# Substitutions in a nanobody against a Nitrospirota cupin domain

The target is a cupin type-2 domain-containing protein from unclassified Nitrospirota.

Target sequence: MYRRLFNIKEILEKMPSQANRIVLFADEYTMASLWRLGPGEEIYPHQHPGSDDVWVVLKGEGEYWMEKDTSPCKLSEGMVALAPARHAHGVRNTGKESLVFVSMTAPQPADIEPVDGLANKAPKKK

Starting nanobody, numbered sequentially along the chain: QVQLVQSGGGLVQAGGSLRLSCAASVRLDSLIDMGWYRQAPGKQRELVADISGGGLTSYADSGKGRFTISRDNAKNTVYLQMNRLKPEDTAVYYCHALGSFKRVYPAWGQGTQVTVSS

In silico complex, binder last:
Amino acid sequence: MYRRLFNIKEILEKMPSQANRIVLFADEYTMASLWRLGPGEEIYPHQHPGSDDVWVVLKGEGEYWMEKDTSPCKLSEGMVALAPARHAHGVRNTGKESLVFVSMTAPQPADIEPVDGLANKAPKKK
Amino acid sequence: QVQLVQSGGGLVQAGGSLRLSCAASVRLDSLIDMGWYRQAPGKQRELVADISGGGLTSYADSGKGRFTISRDNAKNTVYLQMNRLKPEDTAVYYCHALGSFKRVYPAWGQGTQVTVSS
Repeated sequence: MYRRLFNIKEILEKMPSQANRIVLFADEYTMASLWRLGPGEEIYPHQHPGSDDVWVVLKGEGEYWMEKDTSPCKLSEGMVALAPARHAHGVRNTGKESLVFVSMTAPQPADIEPVDGLANKAPKKK
Repeated sequence: QVQLVQSGGGLVQAGGSLRLSCAASVRLDSLIDMGWYRQAPGKQRELVADISGGGLTSYADSGKGRFTISRDNAKNTVYLQMNRLKPEDTAVYYCHALGSFKRVYPAWGQGTQVTVSS
């Protein structure tokens, strides 16, 4: 019925080295995705109004962006980052190799809203 | 800002097929991904199918090997081929895109009704 086992190593071998995301699974409770960012690439700050977003870093390093007026934090292999609902999060790959992580968002639907106030990274809709 | 224009949809009898199209205002390979969601009356919006900027596809269980996502990079267009349609596939289908170039903007198409009669 449901596929329950996913081999990240095999999936990553098929992913391009530039910014890419593939959905591992999605059900009515949880979506899990595998992200790969090349050096200098970013996920711009955003938030999920009704969902937590949990990242598990499998490889590489970067800067994890949080709310306005907070300093970016180092994000690296072996770390888990939690963005609770309505909390801003983004990342830049600051390393020389791929930044690879699994993102898990719950509950679904995990809408995405831009975060104003981050200088060169926030979407402008106002 | 990515704009998405949907076409396709309509009324079809159970067992029939439809193809949905979604044209993007940018090159598909500049996007993180594109995909299709659907929302039936009184239900949560759910993922149907996703295709990454690199061309890798993934599917929610709801399509059960009946739906195929594909793309034509020359036309900046993503397609959802839906076969062996069932009444429970009745929903509004939305195209979605997520881009990482310069800014992340989620973009949604206008939605198209798919109605499957028994």

All structures and binding effects here are model predictions, and experiments might show otherwise.

## D33L + S58N + Y105W

In the starting nanobody, D33 (CDR1) forms a salt bridge with target R21, S58 (CDR2) hydrogen-bonds to the backbone of target V23, and Y105 (CDR3) has no lasting contact. Predicted affinity falls sharply, and the candidate cannot be placed reliably. Losing the charge pair is a plausible cause, though the three substitutions cannot be separated.

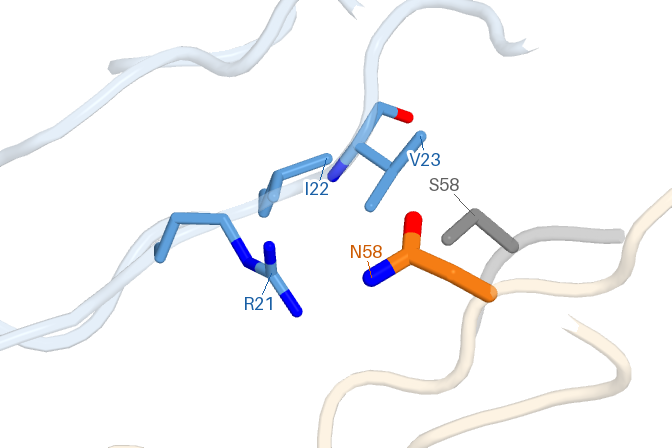
S58N near target R21, I22 and V23, with the old side chain gray, the new one orange and target residues blue. The close-ups each come from a single predicted structure, whose polar contacts are dashed; the discussion ignores those that don't recur across predictions.

## L56I + R103K

Binder L56 (CDR2) rests against target K14, M15 and I22, while R103 (CDR3) grazes target Y44. Predicted affinity is essentially unchanged, and the parent sequence stays. I56 keeps the same neighbors and K103 settles against Y44, as suits substitutions that preserve hydrophobicity and charge, respectively.

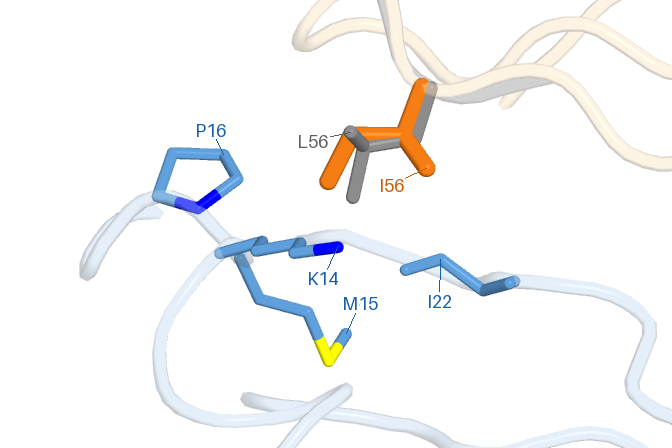
L56I beside target K14, M15, P16 and I22.

## R103S + P106E

Binder R103 only brushes target Y44, and P106 (CDR3) lies against target I112. The modelled interaction holds about level, so neither substitution is kept. S103 skims target N120. E106 hydrogen-bonds to the I112 backbone but approaches target D111, whose like charge may cancel the benefit.

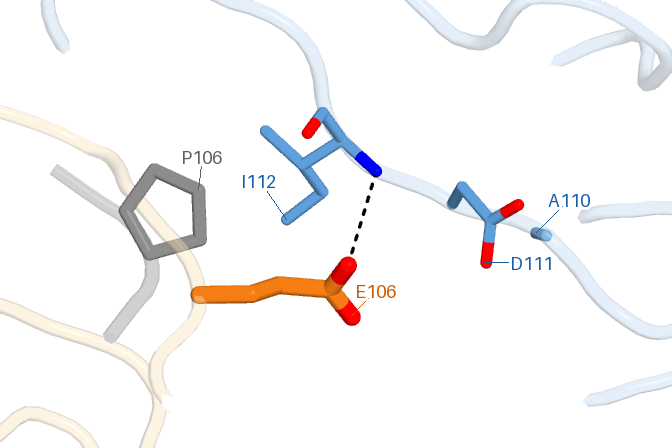
P106E beside target A110, D111 and I112.

## I32K + L98N + Y105F

Binder I32 (CDR1) contacts target R21 and W35, L98 (CDR3) contacts target I112, and Y105 makes no consistent contact. This candidate is predicted to weaken binding greatly and has no dependable pose. Two hydrophobic contacts give way to polar groups, and a lysine near R21 may add repulsion.

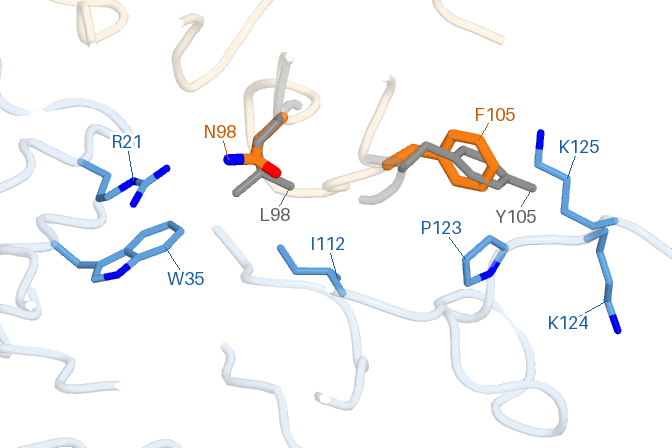
Y105F and L98N, overlaid on the earlier pose, with target R21, W35, I112 and P123 to K125.

## D33Y + D50N

Binder D33 pairs with target R21, and D50 (CDR2) sits against target V23. The modelled interaction gets much weaker. Y33 lies along R21 and V23 without a salt bridge, N50 remains at V23, and a shift in pose separates framework L47 from target A26 and binder S58 from V23. Removing both carboxylates probably leaves the arginine poorly compensated.

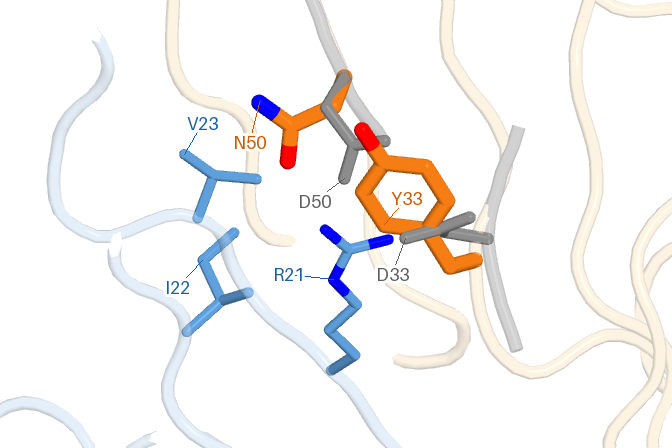
D33Y and D50N near target R21, I22 and V23.

## G54L + L98F

Binder G54 (CDR2) scarcely reaches target P16 and N20, while L98 meets target I112. Predicted affinity rises, and this candidate becomes the parent sequence. L54 covers target P16, Q18 and N20, and F98 spans R21 and I112. Framework D61 gains a hydrogen bond to the backbone of target R3, although binder I32 leaves target W35. Both larger side chains plausibly fill vacant space, but their shares of the gain are unknown.

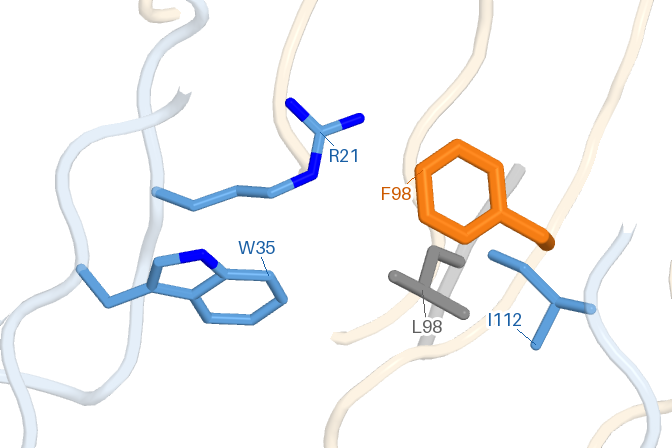
L98F among target R21, W35 and I112.

## D33R + K102A

Binder D33 is salt-bridged to target R21, and K102 (CDR3) lightly touches target Y44. The pair is predicted to impair binding severely. The nanobody adopts a different pose, with R33 at target I112 and E113 and A102 at E42 and Y44. Repulsion between R33 and R21 could explain the move, which the new contacts apparently do not repay.

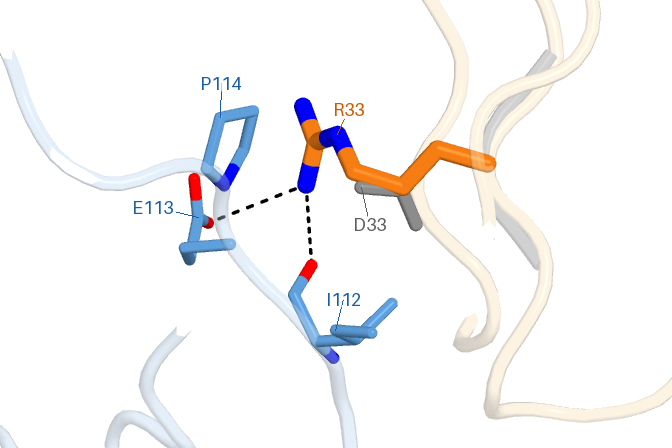
D33R near target I112, E113 and P114, with the old binder overlaid on the new pose.

## D50E + L56D

In the current parent sequence, D50 also forms a salt bridge with target R21, beside V23, and L56 leans on target M15 and P16. Predicted affinity falls steeply, with no credible placement. Aspartate is a poor match for that nonpolar patch, and the longer glutamate may misalign the salt bridge despite conserving charge.

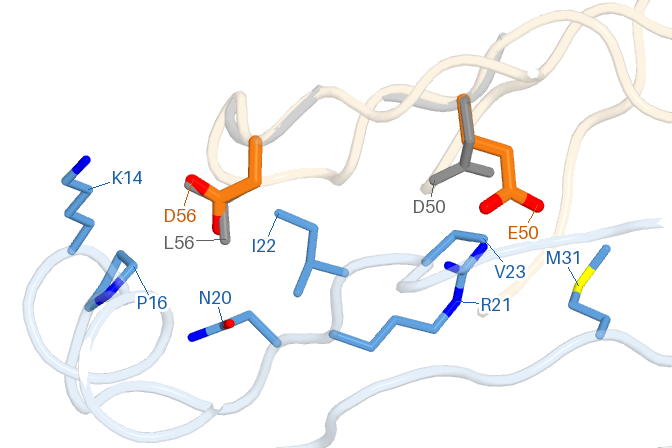
L56D and D50E, overlaid on the earlier pose, with target K14, P16, N20 to V23 and M31.

## D50R + P106T

Binder D50 engages target R21 and V23, whereas P106 is now only marginally in touch with target I112. The modelled interaction becomes far weaker and its geometry uncertain. Charge reversal opposite R21 is the likelier cause, since the proline has little contact to lose.

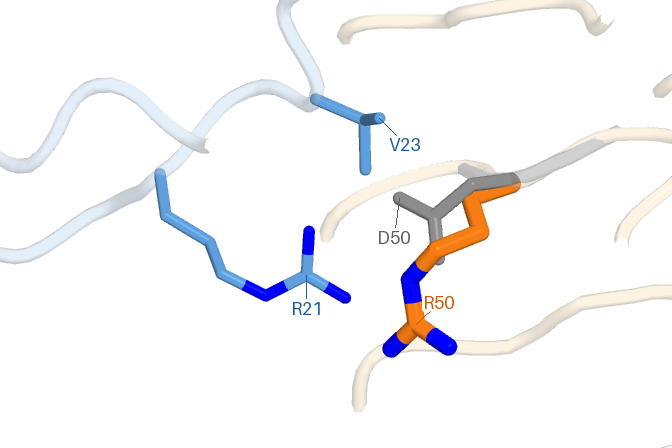
D50R, overlaid on the earlier pose, near target R21 and V23.

## L54G + F98L + S100G

Two substitutions here restore starting residues, removing L54 from target P16, Q18 and N20 and the F98 ring from R21 and I112. The third replaces S100 (CDR3), which touches target W35 and shares a backbone hydrogen bond with Y44. The candidate is predicted to diminish binding. The pose shifts, G54 hardly reaches the target, and G100 has no stable contact, though L98 still meets R21 and I112. Reduced bulk and a more flexible loop may both contribute.

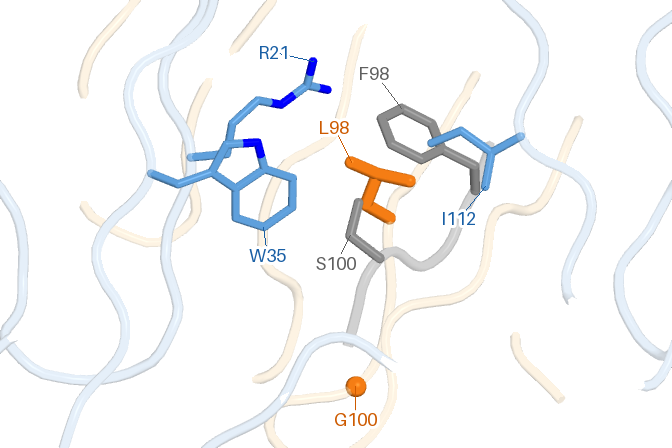
F98L and S100G with target R21, W35 and I112.

## F101H + Y105I

Binder F101 (CDR3) nestles among target A19, N20, W35, L37 and I43, and Y105 now contacts target P114. Predicted affinity falls a long way, and no trustworthy complex emerges. The smaller, more polar histidine probably suits this largely hydrophobic pocket poorly, although Y105I may share the cost.

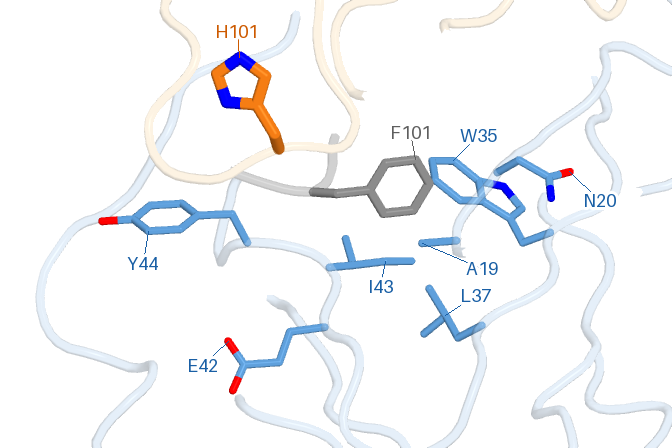
F101H, overlaid on the earlier pose, among target A19, N20, W35, L37 and E42 to Y44.

## S52I + L54F

Binder S52 (CDR2) lies at the fringe of target R21, and L54 covers target P16, Q18 and N20. The substitutions are predicted to weaken binding drastically, leaving the pose unresolved. A branched hydrophobic residue at 52 may crowd the surroundings of R21, but no contacts are available to confirm this.

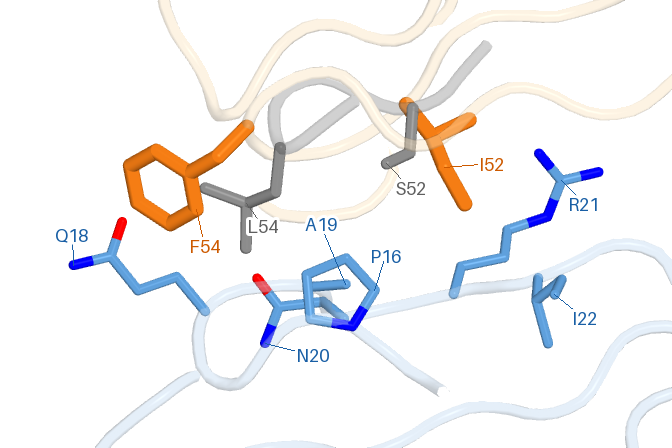
L54F and S52I near target P16 and Q18 to I22.

## S58N + S100T + F101Y

Binder S58 hydrogen-bonds to the backbone of target V23, S100 adjoins target W35 and Y44, and F101 fills the pocket beside W35. The modelled interaction gets much weaker, with no convincing arrangement of the chains. The tyrosine hydroxyl may fit the pocket badly, but S58N, now in a second heavy loss, is also suspect.

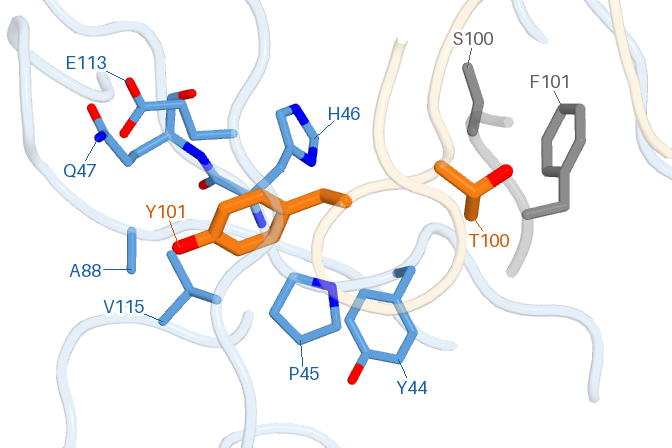
F101Y and S100T, overlaid on the earlier pose, with target Y44 to Q47, A88, E113 and V115.

## S52Y + T57I + F98V

Binder S52 and T57 (CDR2) just brush target R21 and I22, respectively, while F98 bridges R21 and I112. Predicted affinity falls heavily, and docking becomes unreliable. Valine lacks the reach of phenylalanine, and a second bulky replacement at 52 again suggests limited room.

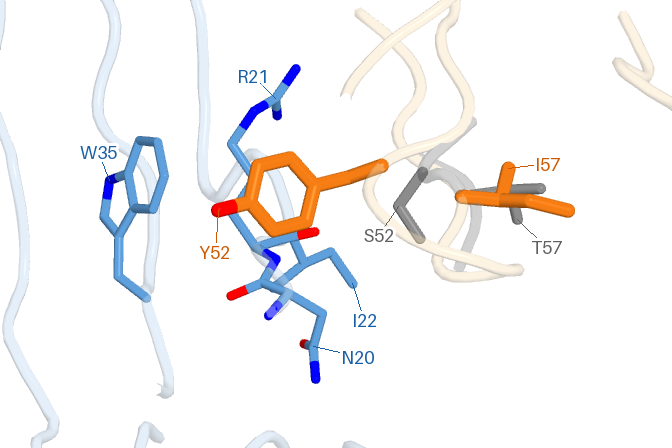
S52Y and T57I, overlaid on the earlier pose, near target N20, R21, I22 and W35.

## D50Y + F98E

Binder D50 and F98 both meet target R21, the first through charge and the second through its ring. This candidate is predicted to impair binding greatly and yields no secure pose. An acid at 98 apparently cannot stand in for the one at 50, and it would bring charge against hydrophobic target I112.

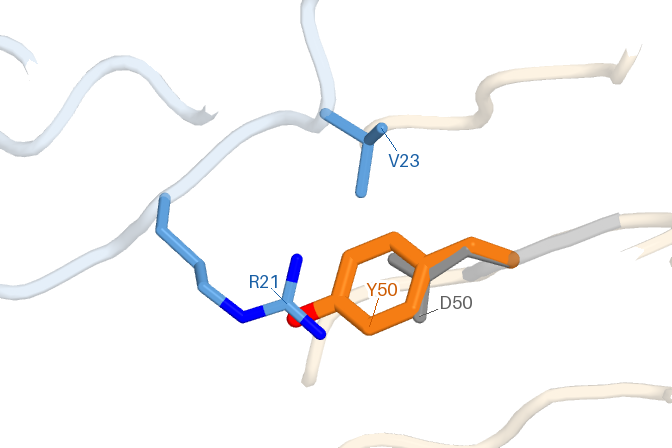
D50Y, overlaid on the earlier pose, near target R21 and V23.

## L54Y + S58A + S100L

Binder L54 lies over target P16, Q18 and N20, S58 hydrogen-bonds to the V23 backbone, and S100 touches W35. The combination is predicted to strengthen binding, and all three substitutions enter the parent sequence. Y54 contacts P16 and N20, and A58 stays against V23 without the hydrogen bond. L100 keeps the backbone bond to target Y44 and extends from W35 to H46 and I112. That added burial is an attractive explanation, though it is not isolated. The tolerance of tyrosine at 54 also points toward S52I in the earlier S52I + L54F loss.

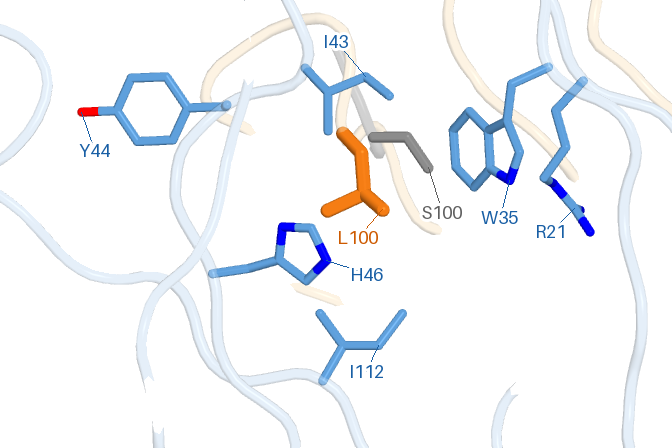
S100L among target R21, W35, I43, Y44, H46 and I112.

## F98L + R103K + P106A

Binder F98 contacts target R21 and I112, R103 now hydrogen-bonds to target Y44 and pairs with D116, and P106 rests on target I112 and P114. The modelled interaction gets weaker. L98 and K103 retain only glancing contacts, A106 has none that persist, and the pose shifts, drawing binder L100 off target H46 and I112. Smaller residues at 98 and 106 probably loosen the hold around I112.

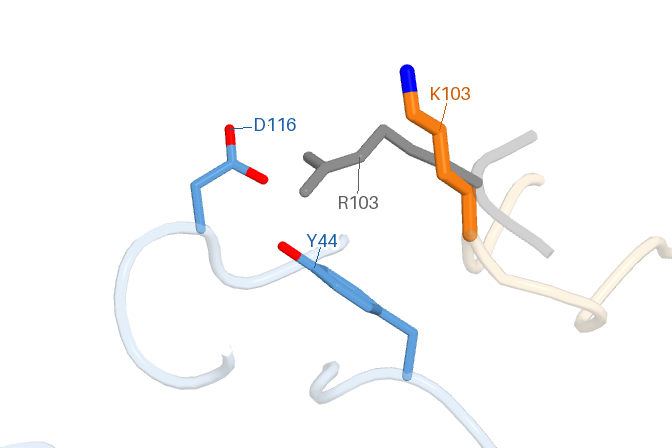
R103K near target Y44 and D116.

## R103K + P106D

The parent sequence again offers R103 to target Y44 and D116, and P106 to target I112 and P114. These substitutions are predicted to boost binding and are carried forward. K103 only grazes Y44, but D106 hydrogen-bonds to the I112 backbone, while binder F98 gains target W35 and binder V104 gains I112. Because R103K also occurs in neutral and weaker candidates, P106D is the likelier contributor. Unlike the earlier glutamate, the shorter aspartate shows no close approach to target D111.

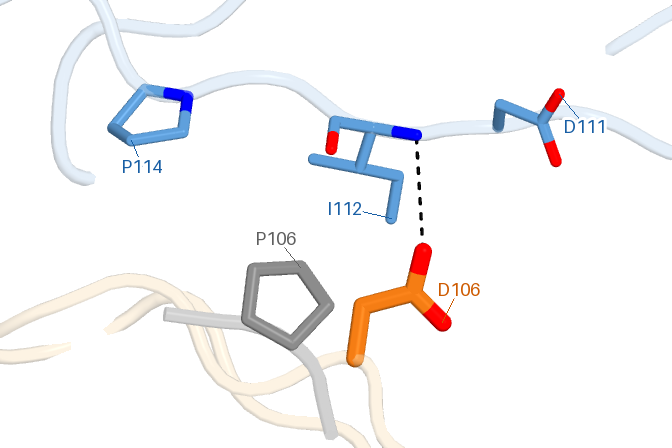
P106D beside target D111, I112 and P114.

## What the predictions favor

The best design carries G54Y + S58A + L98F + S100L + R103K + P106D. Its interface is confidently modelled, and its predicted affinity is far above that of the starting nanobody.

Final sequence: QVQLVQSGGGLVQAGGSLRLSCAASVRLDSLIDMGWYRQAPGKQRELVADISGYGLTAYADSGKGRFTISRDNAKNTVYLQMNRLKPEDTAVYYCHAFGLFKKVYDAWGQGTQVTVSS

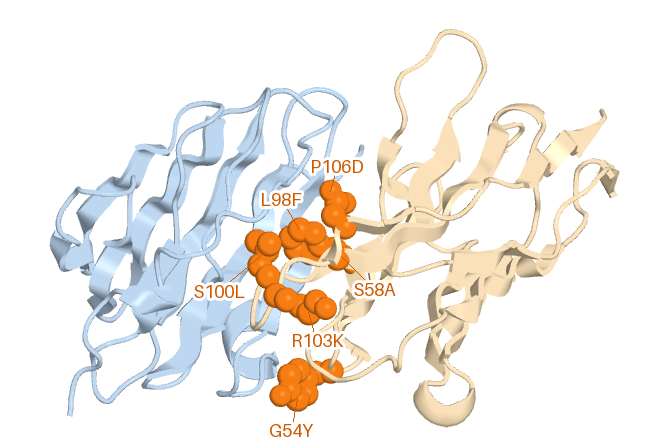
The final complex, with the target pale blue, the binder pale orange and side chains that differ from the start as orange spheres.

The predictions favor aspartates at binder positions 33 and 50, both paired with target R21. Every candidate replacing either one loses heavily in predicted affinity, although each carries another substitution too. Nearby, CDR3 supplies a hydrophobic core, with F98 across target R21, W35 and I112, L100 against W35, I43, H46 and I112, and F101 in the pocket lined by W35, L37 and I43.

In CDR2, the favored pattern is leucine or tyrosine at 54 over target P16 and N20, an aliphatic residue at 56 against M15 and I22, and small residues at 52 and 58. At the end of CDR3, aspartate at 106 suits the backbone of target I112, while position 103 appears comparatively permissive.

The predictions discourage positive charge facing target R21, bulk at binder position 52, an acid at 56, smaller or polar residues at 98, and polar replacements for F101. Since all substitutions are tested in combination, these preferences remain inferences.